Client: The target is a ferredoxin from Pseudomonadota: MYVILTSKPGQFRTELAPGMAQVEAYDYLFYGRKRAGFVVASIEHEVKVRVIDESADEPVVNLVPSKFLEKFDTLAAARAQLESLSHFGSMDIQLVKQ

The starting design is a 91-residue minibinder: QNLFGPGYAFIGLSPGKPKDGKRKVVTVLIANEKKTNNLAIQHLYIENGKHYALTTTYDQELDEDLEVETVEITKKEMQEKIFLILFVDNQ

Computed backbone of the complex, before any changes:
């Protein structure tokens, strides 16, 4: 099973939790500028994920149960999901594997 | 549809088994800046050609789903939500 973890520069980051392992990472570029980072992770069991809000001077941590995350049976399905986010009219959107 | 404060996004879709007519699910985490114990977690999906937002109000302290609500939205509203999540910086 795979999940997609999202972070946005200067706004929030999402940490891997015990039972997750990073498999792939992507930069999501809008007109050449990074707007988001995506981590495709394997997940062995449901876990609470730390989502850290960095938009204010003092970070706020939210614990989000992974039951709310979409689960993908295959890595190909997770990649297809990320690719689908590149289709917004004629906008310059790039998904760049790291 | 009322989004709480700055949004956090977990972008995900169901693996595309349309067993119950669903075609696509996008998961959106919307955190409340007021530091309440409640999170609004929203799933965006298409079922039988109609667009929906399922919102779960989750209490972090109790580890409970307090409320689950599904609202039909337009295709335009869904596209706008996804656009805001992906491309617009929070204030």
């Amino acid at each position: 099973m795979y999940v997609i973890l999202t972070s946005k520069p200067g706004q929030f980051r999402t940490e891997l939790a015990p039972g997750m392992a990073q498999v792939e990472a992507y930069d999501y570029l809008f007109y050449g500028r990074k707007r988001a980072g995506f981590v495709v992770a394997s997940i062995e069991h449901e876990v609470k994920v730390r989502v850290i809000d960095e938009s204010a001077d003092e970070p706020v941590v939210n614990l989000v149960p992974s039951k709310f995350l979409e689960k993908f049976d295959t890595l190909a399905a997770a990649r297809a999901q990320l690719e689908s986010l590149s289709h917004f009219g004629s906008m310059d959107i790039q998904l760049v594997k790291q | 549809q009322n989004l709480f404060g700055p949004g956090y996004a977990f972008i995900g879709l169901s693996p595309g088994k349309p067993k119950d007519g669903k075609r696509k699910v996008v998961t959106v985490l919307i955190a409340n800046e007021k530091k309440t114990n409640n999170l609004a977690i929203q799933h965006l999906y298409i079922e039988n050609g109609k667009h929906y937002a399922l919102t779960t109000t989750y209490d972090q302290e109790l580890d409970e789903d307090l409320e689950v609500e599904t609202v039909e939205i337009t295709k335009k509203e869904m596209q706008e939500k996804i656009f805001l999540i992906l491309f617009v910086d929070n204030q």

Where do they meet?

Consultant: The binder's strands cover the target's Asn62, Val64, Pro65 and Phe68. Its helix rests against the target's Tyr28, Phe30 and Phe88, and its tail reaches Lys8, Gln11 and Arg35. All structures and binding changes here are computed predictions, not laboratory measurements.

Client: The first mutant combines Gly12His and Tyr58Ile. Gly12 has no steady partner, while Tyr58 lies against the target's Pro65 and Phe68. Which is predicted to bind more tightly, this or the start?

Consultant: The starting design. His12 only grazes the target's Phe72 and Gln81, and Ile58 keeps both of the tyrosine's partners. Isoleucine may cover them less fully than a ring, but either mutation could be responsible.

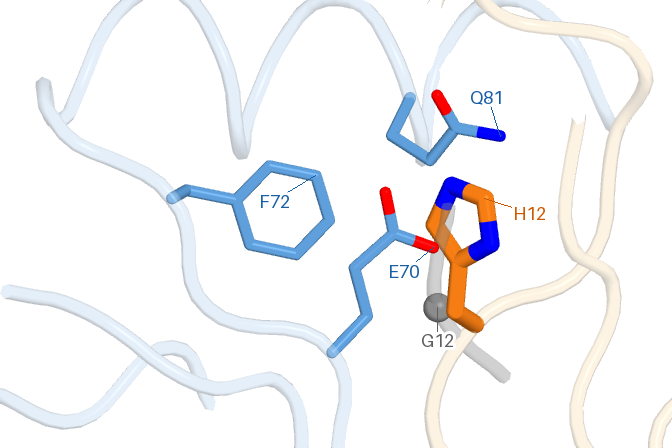
Gly12His near the target's Glu70, Phe72 and Gln81, with old side chains gray, new ones orange and target residues blue. The close-ups each come from a single predicted structure, whose polar contacts are dashed; some don't hold up in repeat predictions, and the text doesn't count them.

Client: Ile85 and Asn90 form backbone hydrogen bonds with the target's Lys8 and Gln11 respectively, and Asn90's side chain also bonds to Gln11. Does Ile85Ala with Asn90Tyr leave affinity intact?

Consultant: Predicted affinity actually increases, making this the best design so far. Both backbone bonds survive, the side-chain bond goes, and binder Asn32 gains a hydrogen bond to the target's Asn62. That may help, though neither mutation can be credited alone.

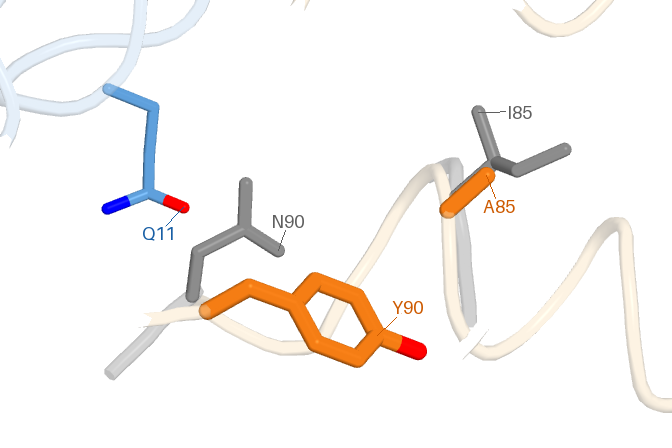
Asn90Tyr and Ile85Ala, with the target's Gln11.

Client: Carrying both forward, take Asn32Arg, at that same strand residue touching the target's Asn62. Does the mutant hold on as well?

Consultant: About as well, by prediction, so it isn't adopted. Arg32 trades the target's Asn62 for a salt bridge with Asp53 and contact with Val60, plausibly an even exchange.

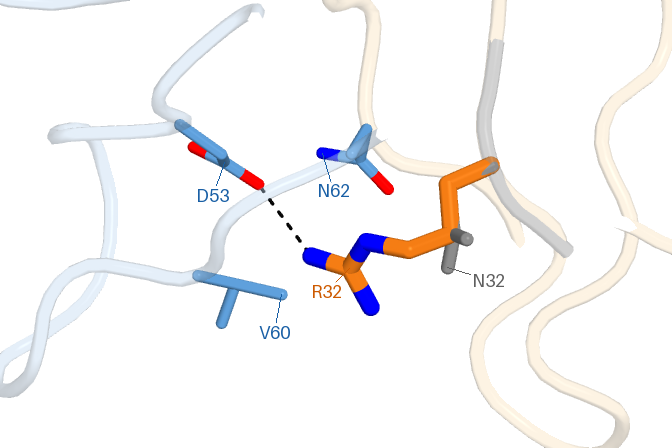
Asn32Arg beside the target's Asp53, Val60 and Asn62.

Client: Binder Gly12 skims the target's Phe12, while Gln60, in a loop, hydrogen-bonds to the target's Asn62 and Leu63 backbone. Does Gly12Ser with Gln60Ser improve or worsen binding?

Consultant: It worsens predicted binding greatly. Ser12 hardly reaches the target's Glu70, Ser60 makes neither bond, and the binder shifts position. Serine is probably too short to replace the glutamine, although Gly12Ser may contribute.

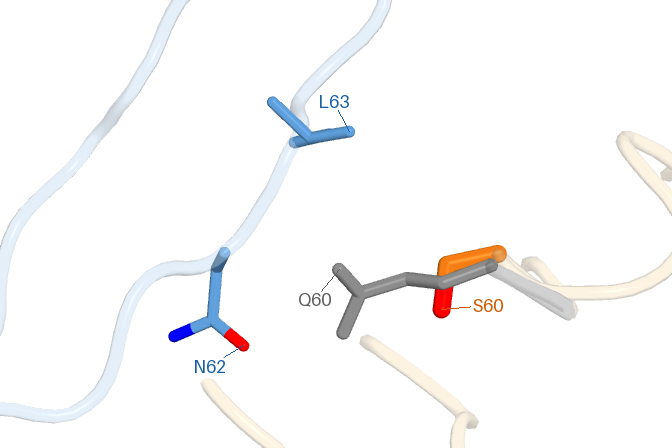
Gln60Ser beside the target's Asn62 and Leu63.

Client: Ile82Val alters a helix residue resting on the target's Phe88. Keep or toss?

Consultant: Either, as modelled binding is unaffected; Ile82 stays. Valine still meets Phe88, so the extra methyl group seems dispensable.

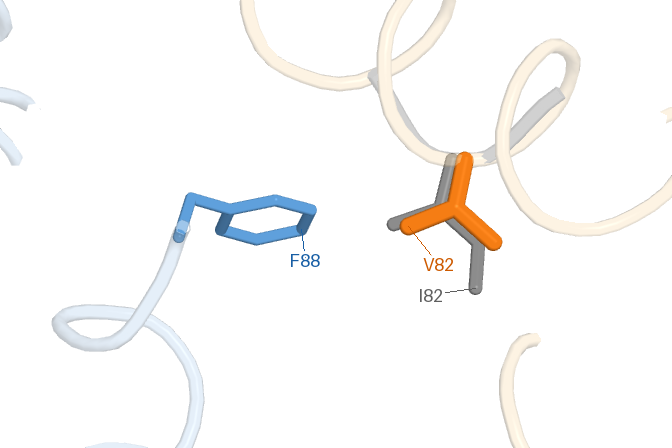
Ile82Val with the target's Phe88.

Client: Binder Leu13 touches the target's Thr6 and makes a backbone hydrogen bond with it, while Val25 touches the target's Glu70. Is binding preserved with Leu13Met and Val25Thr?

Consultant: Essentially preserved in the prediction, and neither is carried forward. All those contacts persist, probably because sizes change little and a backbone bond needs no particular side chain.

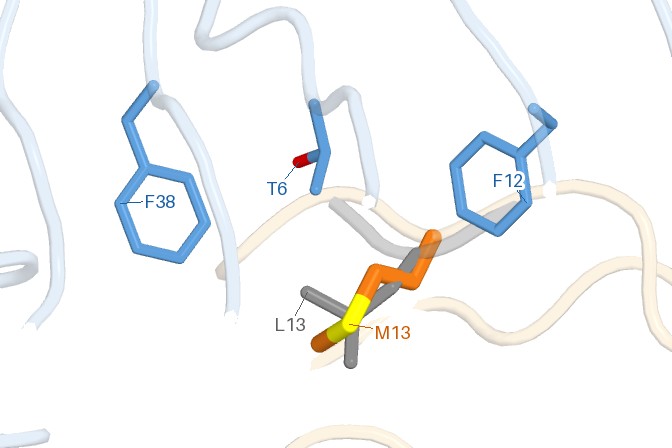
Leu13Met near the target's Thr6, Phe12 and Phe38.

Client: Lys19Arg changes a loop residue that just brushes the target's Met1 and Lys71. Which binds more tightly, the mutant or the best design so far?

Consultant: Neither; they are predicted to be equivalent, so Lys19 remains. Arginine only skims the target's Glu70, and a swap that keeps the charge presumably matters little at the rim.

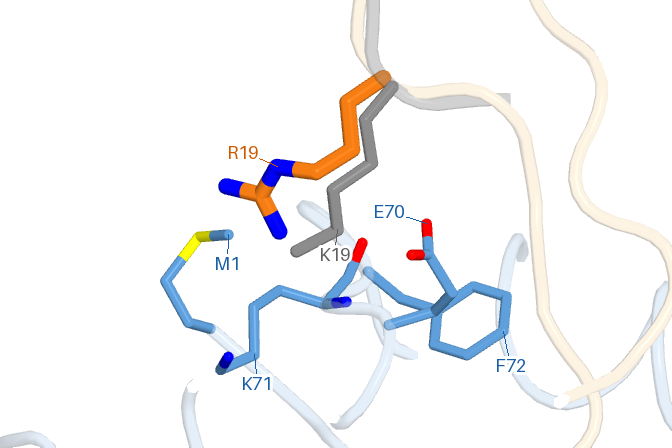
Lys19Arg near the target's Met1, Glu70, Lys71 and Phe72.

Client: In the binder's loops, Lys17 leans on the target's Phe72 and Asp89 on its Gln11. Does Lys17Met with Asp89Leu leave affinity intact?

Consultant: No, computed affinity drops. Met17 makes only glancing contacts. Leu89 settles among the target's Thr6, Lys8, Phe12, Tyr28 and Ala36 and forms a backbone bond to Lys8, while binder Ala85 and Leu86 lose theirs. Accommodating leucine may disturb the helix end, though the two mutations aren't separated.

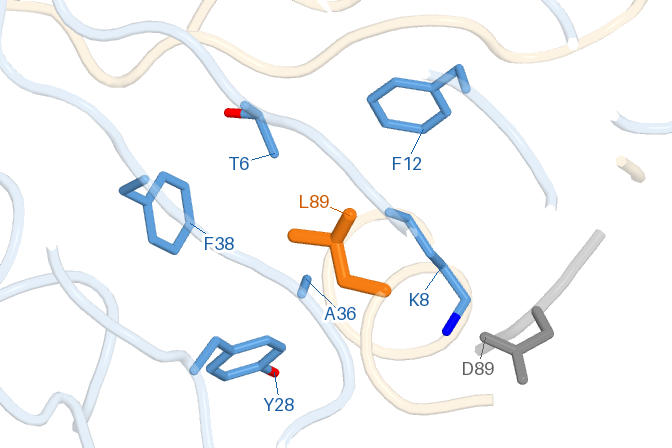
Asp89Leu among the target's Thr6, Lys8, Phe12, Tyr28 and Ala36, with the old binder laid onto the new pose.

Client: Binder Tyr90 has a backbone bond to the target's Gln11. Does the Tyr90Phe mutant hold on as well as before?

Consultant: Yes, it is expected to hold just as well, and Tyr90 stays. The backbone bond remains, and the hydroxyl appears unnecessary.

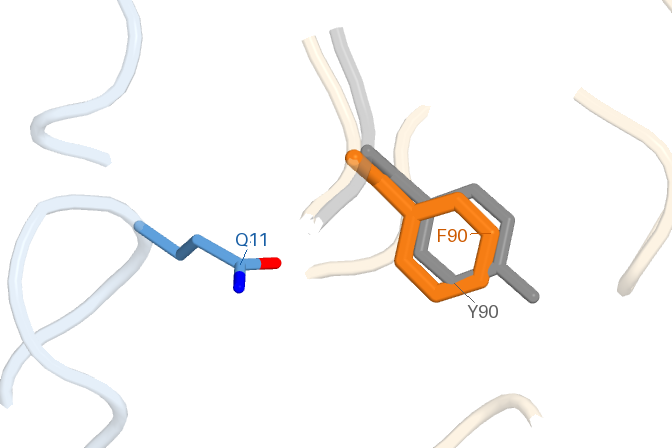
Tyr90Phe beside the target's Gln11.

Client: Now pair Tyr58Ile with Gln60Ser. The tyrosine covers the target's Pro65 and Phe68, and the glutamine bonds to its Asn62 and Leu63. Is binding better or worse?

Consultant: Far worse, as modelled. Ile58 retains only Phe68, Ser60 loses both hydrogen bonds, and binder Asp65 loses its salt bridge to the target's Lys67. Both mutants containing Gln60Ser fall steeply, which implicates it without isolating it.

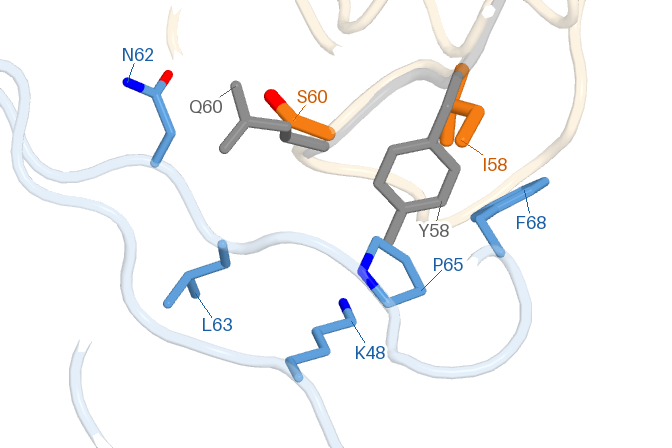
Tyr58Ile and Gln60Ser with the target's Lys48, Asn62, Leu63, Pro65 and Phe68.

Client: Binder Ile41 touches the target's Phe68, and binder Phe87 nestles among the target's Tyr28, Phe30, Phe88 and Ile93. Ile41Trp with Phe87Met: keep or toss?

Consultant: Toss; predicted binding worsens sharply. Both new residues keep those partners, but binder His43 loses its hydrogen bond to the target's Phe68 backbone, and binder Ile30 leaves the target's Val64. Bulky tryptophan may crowd the sheet, though methionine could share the blame.

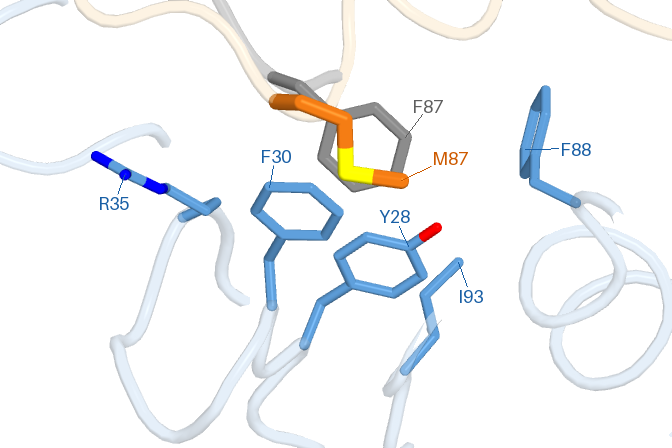
Phe87Met among the target's Tyr28, Phe30, Arg35, Phe88 and Ile93.

Client: Ile11, on the binder's first strand, contacts the target's Asp53 and Asn62. Is binding preserved with Ile11Arg?

Consultant: No, it is predicted to be reduced. Arginine forms a salt bridge with Asp53 but gives up Asn62. The charge pair apparently doesn't repay the loss of a hydrophobic side chain here.

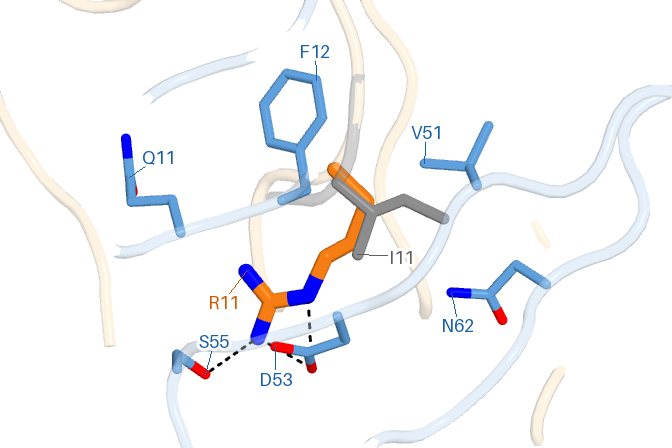
Ile11Arg near the target's Val51, Asp53 and Asn62.

Client: Ile41Met again replaces the strand isoleucine beside the target's Phe68. Does this or the best design so far bind more tightly?

Consultant: They look equivalent in the predictions, so Ile41 stays. Methionine keeps Phe68 and adds the target's Val64, suggesting that a flexible hydrophobic chain fits without adding much.

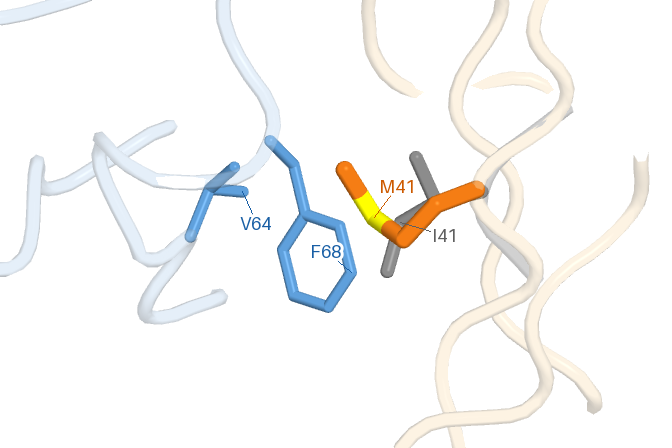
Ile41Met with the target's Val64 and Phe68.

Client: Does Phe87Leu leave affinity intact? That ring meets the target's Tyr28, Phe30, Phe88 and Ile93.

Consultant: Yes, computed affinity is intact, though Phe87 is retained. Leucine touches the target's Tyr28, Phe30 and Arg35, while binder Leu86 picks up the target's Leu85. Other hydrophobic packing seems able to stand in for the ring.

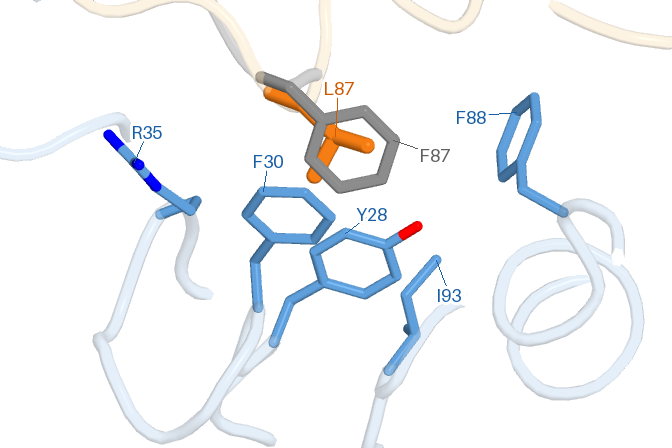
Phe87Leu among the target's Tyr28, Phe30, Arg35, Phe88 and Ile93.

Client: Binder Val25 sits on a strand against the target's Glu70. Does the Val25Asn mutant still hold on as well?

Consultant: Just as well, by prediction, and Val25 remains. Asparagine keeps the contact and adds a hydrogen bond to Glu70, which may merely replace bonds to water.

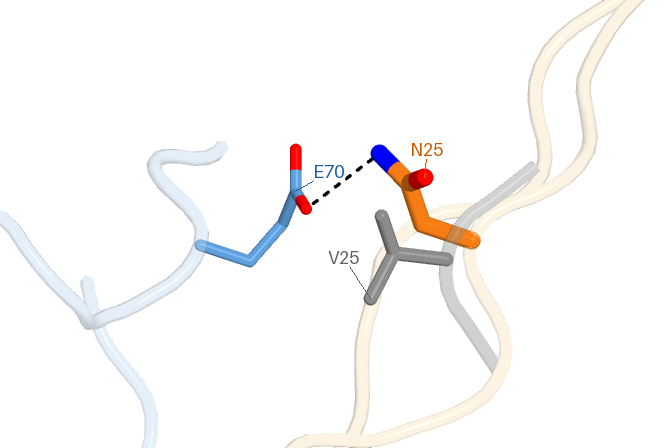
Val25Asn beside the target's Glu70.

Client: Back at the isoleucine touching the target's Asp53 and Asn62, does Ile11Phe improve or worsen binding?

Consultant: Neither; it is modelled as neutral and isn't adopted. The ring lies against the target's Val51, Asn62 and Val64. Set beside the arginine result, that suggests a preference for hydrophobic residues, with some freedom in shape.

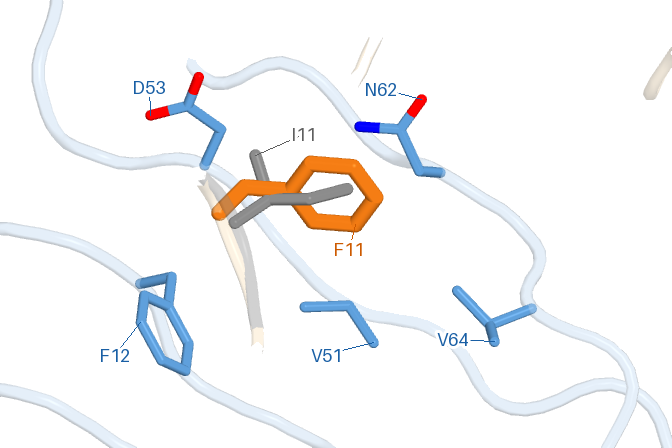
Ile11Phe near the target's Val51, Asp53, Asn62 and Val64.

Client: Ala9, on the same binder strand, scarcely reaches the target's Asp53. Ala9Lys: keep or toss?

Consultant: Keep; predicted binding improves, and this becomes the best design so far. Lys9 forms a salt bridge with the target's Asp53 and a hydrogen bond to its Ser55, while binder Ile11 lets go of Asp53. Lysine probably helps by reaching the acid without sacrificing a large hydrophobic residue.

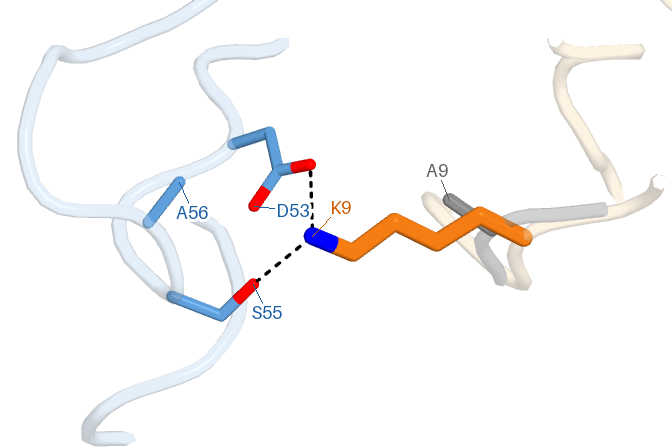
Ala9Lys with the target's Asp53, Ser55 and Ala56.

Client: With Lys9 in place, consider Ser14Arg. This strand serine hydrogen-bonds to the backbone of the target's Ile4. Is binding preserved?

Consultant: No, predicted binding is greatly reduced. Arginine instead bonds to the target's Phe68 backbone, touches Leu69 and pairs with Glu70. Meanwhile binder Leu13, Pro18 and Val25 lose their packing against the target's Thr6, Phe72 and Glu70. The long side chain likely disrupts a close fit that serine permits.

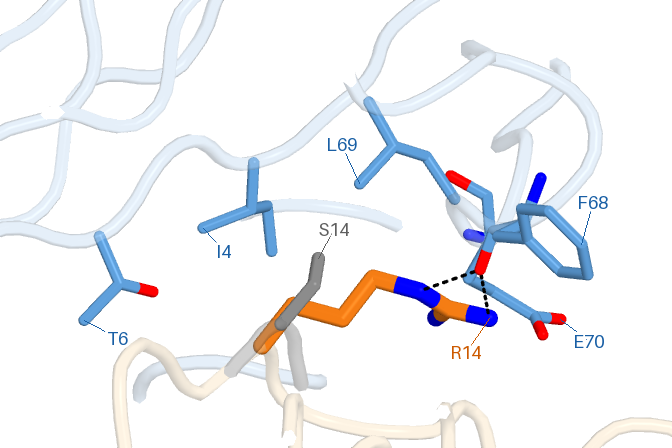
Ser14Arg near the target's Ile4, Thr6, Phe68, Leu69 and Glu70.

Client: Which design comes out best overall?

Consultant: The one carrying Ala9Lys, Ile85Ala and Asn90Tyr, which is predicted to bind far better than the start, with a confidently modelled interface: QNLFGPGYKFIGLSPGKPKDGKRKVVTVLIANEKKTNNLAIQHLYIENGKHYALTTTYDQELDEDLEVETVEITKKEMQEKIFLALFVDYQ

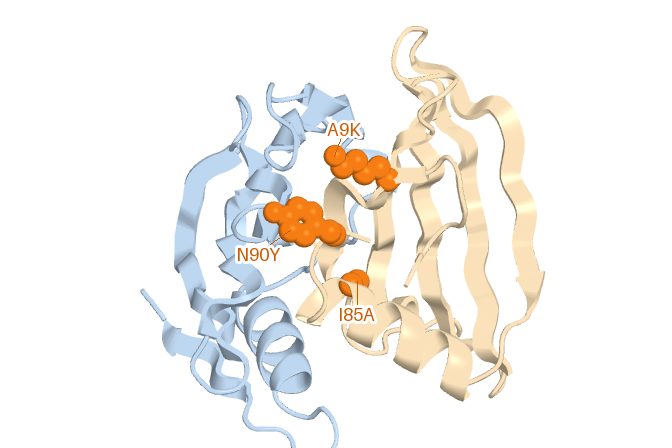
The final complex, with the target pale blue, the binder pale orange and the side chains from Ala9Lys, Ile85Ala and Asn90Tyr as orange spheres.

Client: So what does this target want from a binder?

Consultant: The predictions favor covering two hydrophobic patches. Binder Ile41, His43, Thr56 and Tyr58 surround the target's Phe68, while binder Ile82, Leu86 and Phe87 cover the patch formed by the target's Tyr28, Phe30 and Phe88. Moderate hydrophobic swaps are tolerated: methionine at binder position 41, valine at 82 or leucine at 87.

Around those patches, they favor lysine at binder position 9 for the target's Asp53, a hydrophobic residue at 11, a small hydrogen-bonding residue at 14, and probably glutamine at 60 to reach the target's Asn62 and Leu63. Alanine at 85 and an aromatic residue at 90 are supported only as a pair.

They argue against arginine at 11 or 14 and, less certainly because the mutations come in pairs, against shortening 58 or 60, tryptophan at 41 and leucine at 89. Weigh any new salt bridge or hydrogen bond against the contacts it displaces.